Reworking a nanobody against a GntR family regulator

The surface this nanobody covered was a mostly helical patch, mixing nonpolar and charged side chains, on a DNA-binding GntR family transcriptional regulator from Alphaproteobacteria. All structures and effects of sequence changes described here were inferred from computer predictions, and none was measured.

Target: MEKLTPIDVSTLQERVYFRLREAISQGDFAPGATLTIRTLAASLGTSAMPVREALKRLVAEKVLEQRSNRSVAVPQFTMPSFRELIRIRMTIESLATRWAARRADPALLDHLRQLNALMAEAIDRGESEKVLDANRRFHFAIYAAADMPQLLEIIKGLWLRTGPYLGAAYRMIPGAQWHFLNGTRVHARIIEAMSAGNADRAANGIAMDIWFTARRFRPTMERLSGAMRDGEAENALDFAQLYSGLRLAPALSLPAGAK

Starting nanobody: QVQLVESGGGLVQAGGSLRLSCAASGSTFGKIFKGWYRQAPGKQRELVATINTRGDTDYADSVKGRFTISRDNAKNTVYLQMNSLKPEDTAVYYCRHIVFLDYRREDYWGQGTQVTVSS

Co-folded model of the target and the binder:
């Protein structure tokens, strides 16, 4: 009987895939940006084939869209599609948080406090990439603690698809640091809820964090998504419509733009 | 990969003291939650002491006031000073490190060191 030989999981194709995936999730490419195989291969210092294969995978995952045989694009969502993604995120990330809260232990809570402190420090220093990274790590420390690996993979995919919007919006909005500073307060309340064993309050806090980000960045996301009809834009991010079945207090509203 | 090696166990008379050490390879400072656990024969492994990333300590009620957890980050070592030992402290003592990564956490356990407290 013949056995399959082990495959080297650190193949060049896989390394290219993960490098691109990380860059997309961090918002290094704006919505609508065209990525060519030739340009990416040059930037990564590699040949075209591993780039082509990595891009095929990202297109199959719907993170990128095929444009030609040699190029892909970062999707530009319509506001209805973006609204749908936000509703999905609020719902399933709240689910993960509810389960994580039931499994929370002192080690997780300490780690979350450290990540939130790193985020606050990055805000104070104006280090936007570190702010976005600390925020992502905070969220995923919670979602990983739910111990639901299939749910975690779905959530990773949603963050890949919405990452370009968050990254671009953060760089385009004056005073974005005030949004994330208030975000650290929402994070602290989530930690407090988890520490108290209040899974519902923790889940509501995550949903509110996602909603505040979508609400705050809506005008920029409209520009990045292309045109929307009047009136529909005003109602597209209404919290009651985005998060049916979950109630969040208006008192968690963030201050209007920062200095 | 993190490897944990405990040392300092042994046989001691009731009322005596021991100091356990746990040396770690590959650990990174500031991201590791550390603890000592013990397992007596026929019993479940129980938490003894923890030290968090900020240096805050916590103890099981049964050892509070007698045991002290500490760390030396330069040596990647965590310690358990055990004073006023009692026969009920007889157990295999295990060190645990928890390392948080982007999408998972990794729990590492040492092989254990035997502590035997005789009457």
């Amino acid at each position: 009987m013949e056995k399959l030989t082990p495959i080297d999981v650190s193949t060049l194709q896989e390394r290219v895939y993960f490098r691109l995936r990380e860059a997309i999730s961090q918002g290094d490419f704006a919505p609508g940006a065209t990525l060519t195989i030739r340009t990416l291969a040059a930037s990564l210092g590699t040949s075209a084939m591993p780039v082509r294969e990595a891009l095929k995978r990202l297109v199959a995952e719907k993170v990128l869209e095929q444009r030609s045989n040699r190029s892909v694009a970062v999707p530009q969502f319509t506001m209805p599609s973006f609204r749908e993604l936000i509703r999905i995120r609020m719902t399933i990330e709240s689910l993960a948080t509810r389960w994580a809260a039931r499994r929370a232990d002192p080690a997780l809570l300490d780690h979350l406090r450290q990540l939130n402190a790193l985020m606050a420090e990055a805000i104070d220093r104006g280090e936007s990439e570190k702010v976005l990274d600390a925020n992502r790590r905070f969220h995923f420390a919670i979602y990983a603690a739910a111990d639901m690996p299939q749910l975690l993979e779905i959530i990773k995919g949603l963050w890949l698809r919405t990452g370009p919007y968050l990254g671009a919006a953060y760089r385009m909005i004056p005073g974005a640091q005030w949004h994330f500073l208030n975000g650290t307060r929402v994070h602290a309340r989530i930690i407090e809820a988890m520490s108290a064993g209040n899974a519902d309050r923790a889940a509501n806090g995550i949903a509110m964090d996602i909603w505040f980000t979508a609400r705050r960045f809506r005008p920029t996301m409209e520009r990045l998504s292309g045109a929307m009809r009047d009136g529909e834009a005003e109602n597209a991010l209404d919290f009651a419509q985005l998060y049916s079945g979950l109630r969040l207090a208006p008192a968690l509203s963030l201050p209007a733009g920062a200095k | 990969q993190v490897q944990l090696v405990e040392s300092g166990g042994g046989l001691v008379q009731a009322g005596g003291s021991l100091r356990l050490s746990c040396a770690a390879s590959g650990s990174t400072f500031g991201k590791i939650f550390k603890g000592w656990y013990r397992q007596a024969p026929g019993k479940q492994r129980e938490l003894v002491a923890t030290i968090n990333t900020r240096g805050d300590t916590d103890y099981a009620d049964s050892v509070k006031g007698r045991f002290t957890i500490s760390r030396d980050n330069a040596k990647n070592t965590v310690y358990l000073q055990m004073n006023s030992l009692k026969p009920e402290d007889t157990a295999v003592y295990y060190c645990r490190h928890i390392v948080f990564l982007d999408y998972r956490r990794e729990d590492y356990w040492g092989q254990g060191t035997q502590v035997t407290v005789s009457s």

Numbering runs sequentially along each chain, without an antibody scheme. Every replacement was in the binder, and each candidate was built on and compared with the best design so far, called the parent sequence.

Flagging F33I+N52W+F100L first: probably far looser than the parent sequence, with no reliable placement on the target. Binder F33 had rested on target P106 and A107, N52 had hydrogen-bonded to target D110, and F100 had covered target A107, L108 and H111. Losing two rings and crowding a polar site could each have mattered.

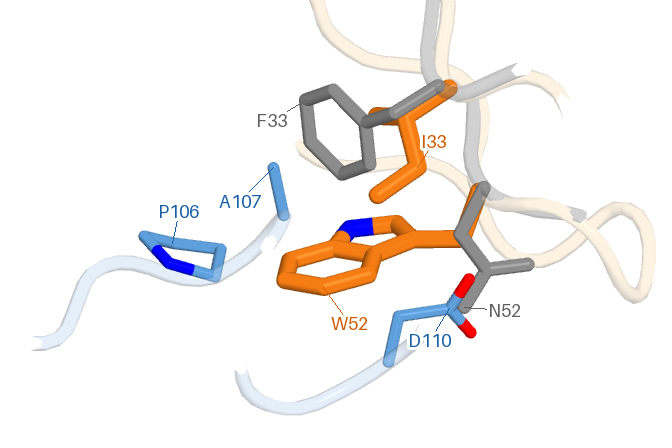
N52W and F33I laid onto the earlier pose near target P106, A107 and D110, with old side chains gray, new ones orange and target residues blue. Here and below, any dashes link polar atoms that lie close in one sampled model; a bond that most other predictions lack is treated as absent in the text.

The F33Y+F100I+Y103I mutant was predicted to bind far less avidly and could not be positioned with confidence. Binder Y103 had hydrogen-bonded to target R136 while lying against F140 and K156. Isoleucine offers neither a hydroxyl nor a flat face, so aromatic packing may have suffered at both 100 and 103.

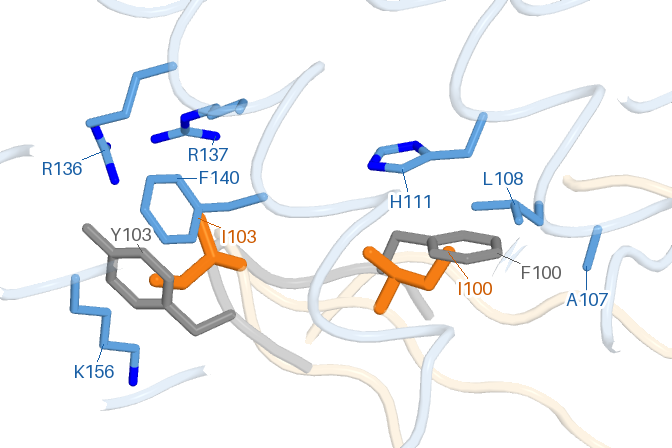
Y103I and F100I with target A107, L108, H111, R136, F140 and K156.

K31R+F33W+Y103K was expected to weaken the complex. Binder R31 lost the lysine's glancing touch on target Q114, while W33 kept target P106 and A107 and reached D110. Binder K103 still lay against target F140 and K156, but replaced the hydrogen bond to R136 with a like charge, a plausible source of the loss.

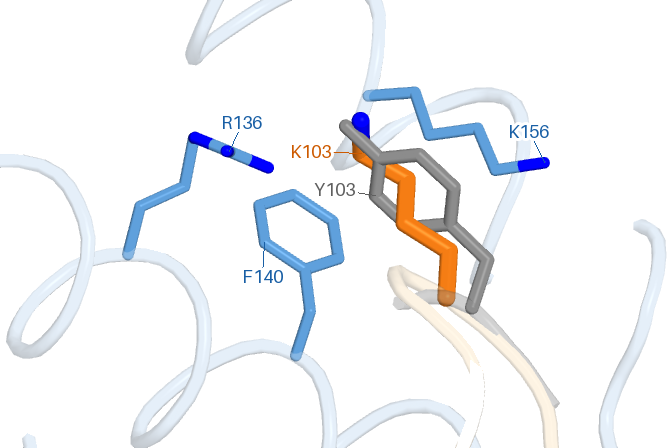
Y103K beside target R136, F140 and K156.

F100L+Y103E came out as probably much looser, and its binding geometry was uncertain. Glutamate might seem suited to target R136 and K156, but this candidate gave up both the ring against target F140 and the ring over L108 and H111.

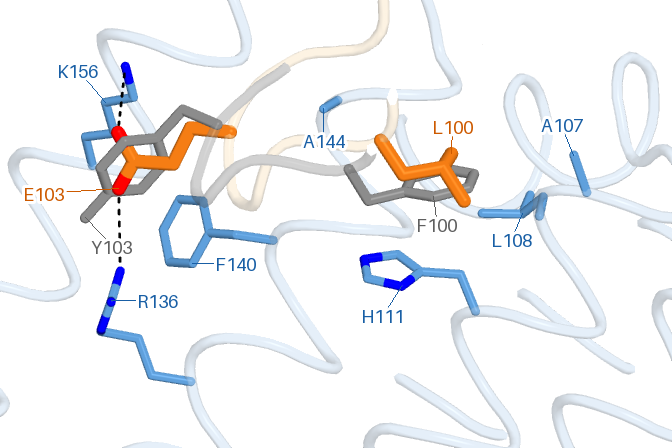
Y103E and F100L among target L108, H111, R136, F140 and K156.

The K34N mutant, by prediction, bound more avidly and became the parent sequence. Neither lysine nor asparagine at this CDR1 position held a steady contact with the target, so contacts did not explain the gain. An indirect effect on loop shape or charge was possible.

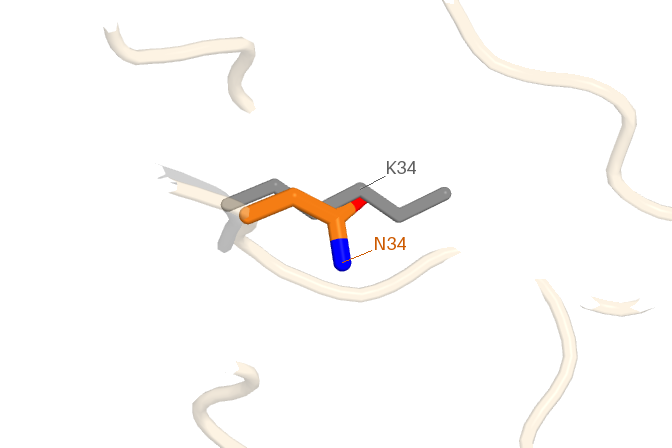
K34N, with no target residue near enough to draw.

T53H+R54H+F100S was expected to weaken binding severely, and no trustworthy arrangement emerged. Binder T53 had hydrogen-bonded to target D110 through both backbone and side chain, and R54 had formed a salt bridge with it, though close to target R113. Histidines may have fitted that acid poorly, while serine left little to cover target A107, L108 and H111.

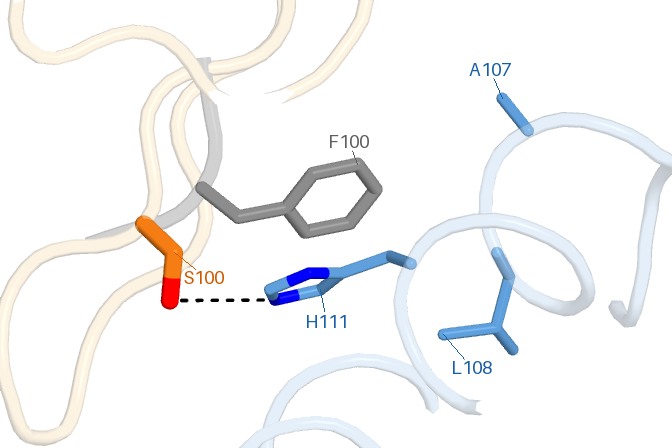
F100S facing target A107, L108 and H111.

Next came N52L+R105Y, probably far looser than the parent sequence and without a dependable pose. Leucine could not reproduce binder N52's hydrogen bond to target D110, and tyrosine lacked the charge that had paired binder R105 with target D105. Either loss could have contributed.

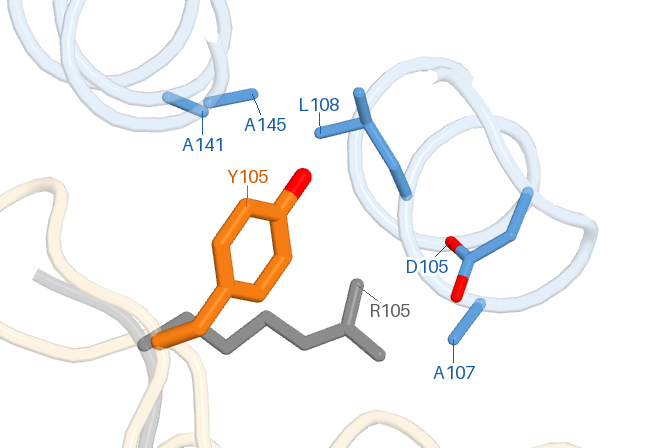
R105Y laid onto the earlier pose near target D105, A107 and L108.

The I98R+Y103L mutant was modelled as much less avid, with its position unresolved. Binder I98 had sat on target A107, whose methyl group offers nothing to a long, charged arginine. Leucine also removed the hydroxyl with which binder Y103, in this parent, reached target E22 and R136.

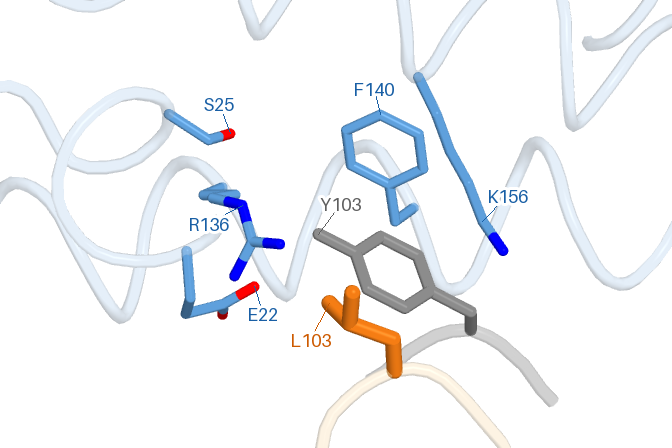
Y103L laid onto the earlier pose near target E22, R136, F140 and K156.

F29V+N52D+F100W was expected to strengthen the complex, and all three replacements were carried forward. Binder position 29 had no steady contact before or after. Binder D52 still touched target D110, but with a like charge in place of the hydrogen bond, while W100 lay on target L108 and H111 and left A107. Binder Y103 switched its hydrogen bond from target R136 to K156 and gained A144, and binder D102 came near the acidic target D133. The broader indole may have outweighed the awkward charges, but no replacement was tested alone.

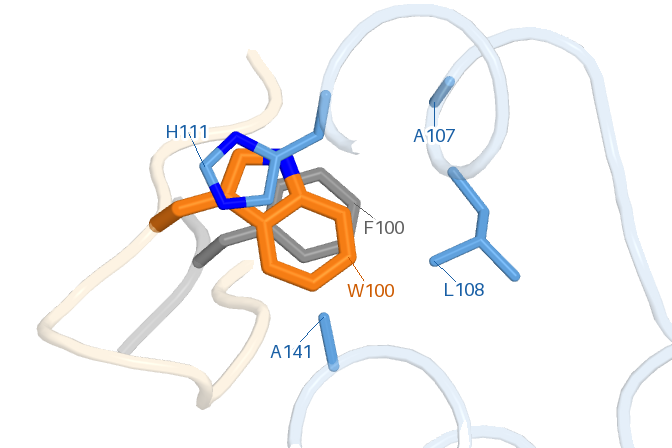
F100W against target A107, L108, H111 and A141.

F33T+R54K+R104K was probably far looser, and the pose shifted. Binder F33 had covered target P106, A107 and D110, whereas threonine only grazed Q114. Both arginines had been near like charges, binder R54 by target R113 and binder R104 by target K156, and neither lysine made a lasting contact. Binder T53 lost its whole hold on target D110, suggesting that the ring at 33 might have helped seat CDR2.

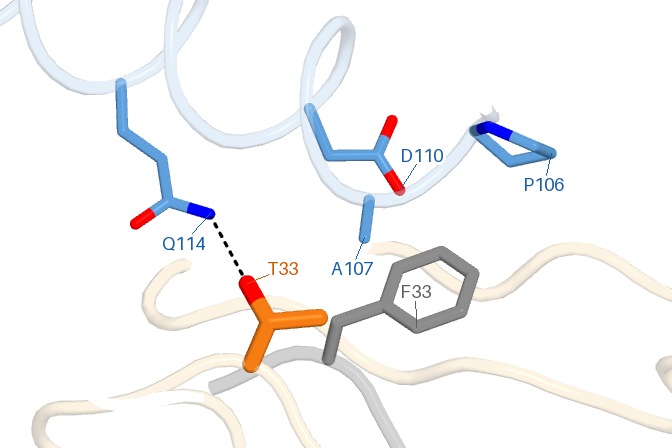
F33T near target P106, A107, D110 and Q114.

The T28D mutant was predicted to bind about as well as the parent sequence and was not kept. Neither side chain steadily engaged the target, so the added charge apparently had no partner to attract or repel.

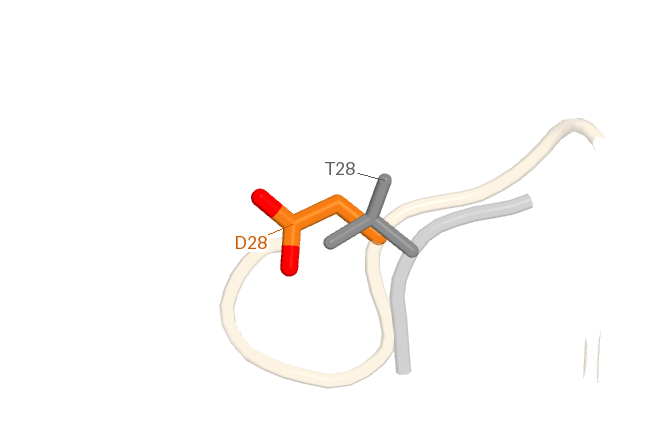
T28D, with no target residue within drawing range.

F33P+Y103F was expected to weaken the complex greatly, and the model could not settle on a placement. Phenylalanine kept a ring for target F140 but lacked the hydroxyl that had bonded to K156. Proline removed the ring over target P106 and A107 and may have distorted CDR1, so the hydroxyl's own worth stayed unknown.

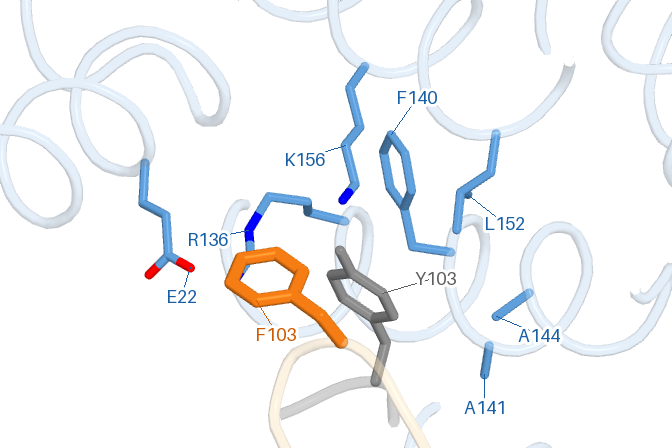
Y103F laid onto the earlier pose near target F140, A144 and K156.

F33K+R54Q+R105N also registered as probably much looser, with no credible docking. Glutamine removed the like charge beside target R113, but lysine brought a charge to the nonpolar target P106 and A107, and asparagine could not keep the salt bridge to target D105. Any relief was presumably swamped.

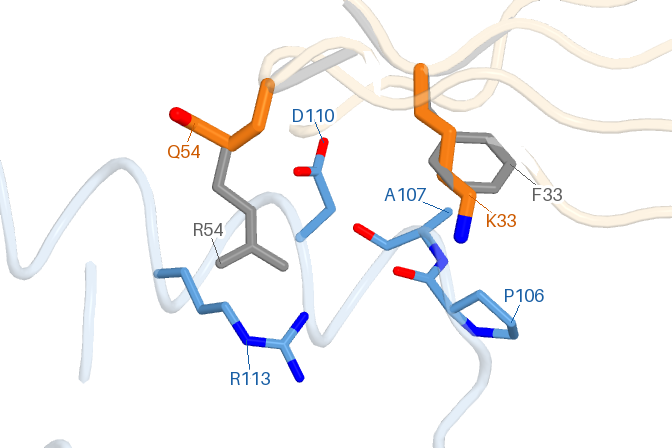
F33K and R54Q laid onto the earlier pose near target P106, A107, D110 and R113.

The I98Y+D102L+R105Y mutant was computed to bind far less avidly, and its orientation was unclear. Binder D102 had bridged target R136 and R137, despite the nearby acids E22 and D133. This candidate removed those salt bridges and the one to target D105, and tyrosine may have crowded target A107.

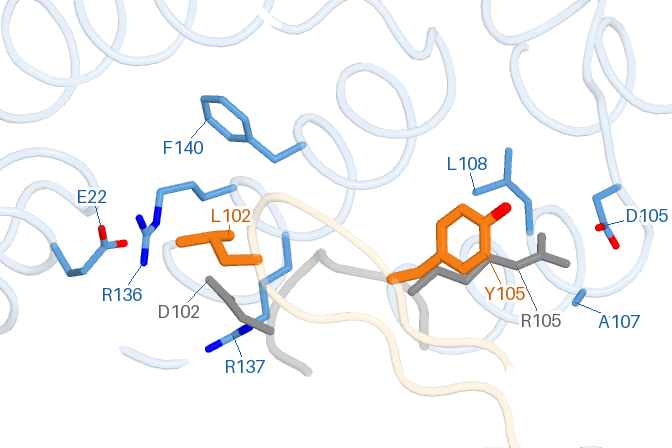
D102L and R105Y with target D105, R136 and R137.

I32A+L101D was expected to strengthen the complex and became the parent sequence. Neither position steadily touched the target before or after. Binder W100 picked up target A107, while Y103 let go of target A144. The loops may have settled differently, but these small shifts did not clearly account for the gain.

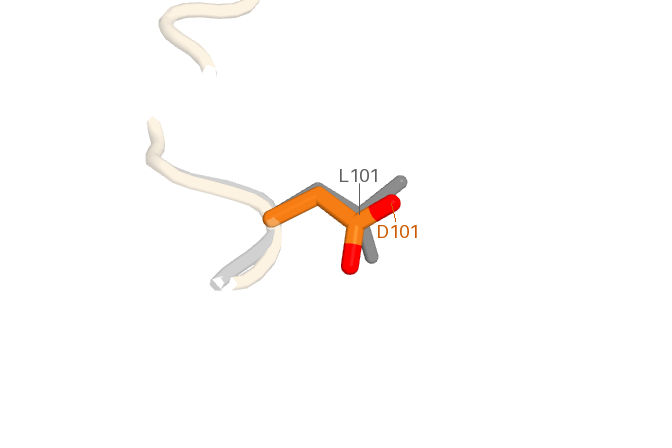
L101D, with no target residue close enough to show.

I98V+Y103E+R105G was probably looser than the parent sequence. Binder V98 still touched target A107, and E103 lay on target F140 and A144 and formed a salt bridge with K156. Glycine dropped the bridge to target D105, which binder R96 took over, and binder T53 gained a hydrogen bond to target Q114. The new polar contacts apparently did not repay the side chains given up.

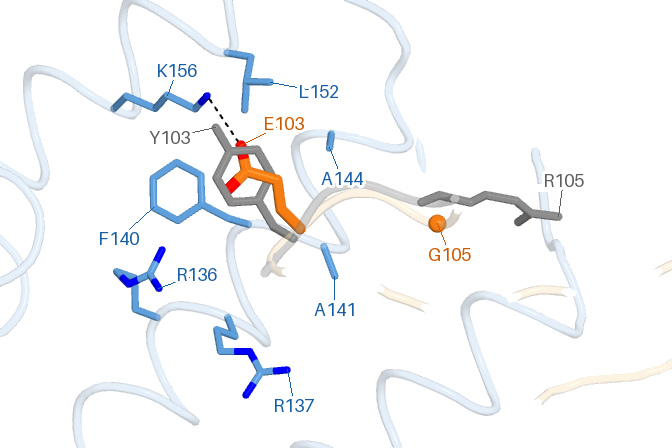
Y103E and R105G with target F140, A144 and K156.

The I98G mutant was predicted to bind far less avidly. Glycine lost the contact with target A107, and binder Y103 stopped packing against target K156 and touched A144. New links from binder T53 to target Q114 and binder R96 to target D105 did not compensate. As a lone replacement, it pointed directly to position 98, probably through lost packing or a more flexible CDR3.

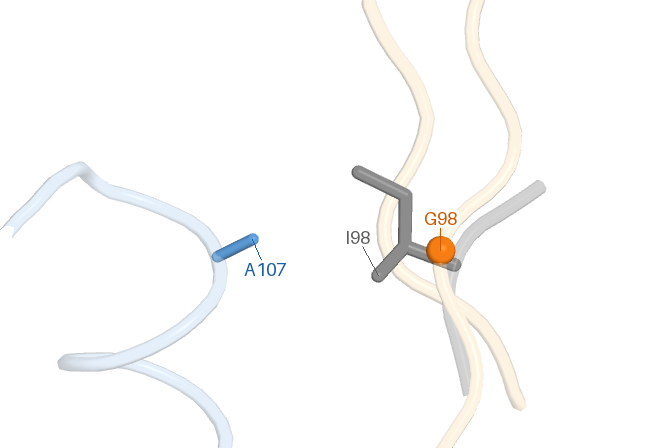
I98G opposite target A107.

The best design overall carried F29V+I32A+K34N+N52D+F100W+L101D. It had a confidently modelled interface and was predicted to bind far better than the start.

Final nanobody: QVQLVESGGGLVQAGGSLRLSCAASGSTVGKAFNGWYRQAPGKQRELVATIDTRGDTDYADSVKGRFTISRDNAKNTVYLQMNSLKPEDTAVYYCRHIVWDDYRREDYWGQGTQVTVSS

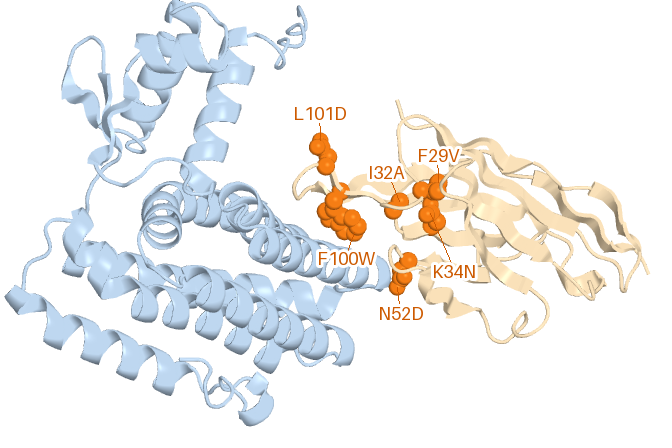
The final complex, with the target pale blue, the binder pale orange and side chains differing from the start as orange spheres.

The predictions favored nonpolar cover for the target's P106, A107, L108 and H111: phenylalanine at binder 33, isoleucine at 98 and a large aromatic at 100. Around that patch, they favored binder T53 hydrogen-bonding to target D110, D102 pairing with target R136 and R137, R105 pairing with target D105, and Y103 offering a ring to target F140 and a hydroxyl to K156. Only position 98 among these was tested alone, so the other preferences were less certain.

The changes to avoid were stripping the side chain at binder 98 and, on the evidence of combined replacements, removing the rings at 33, 100 or 103, placing a positive charge beside target R136, or abandoning the salt bridges of binder 102 and 105. Aspartate at binder 52 was tolerated beside target D110, and replacements outside the direct contacts also brought predicted gains, so those positions were worth exploring with the core intact.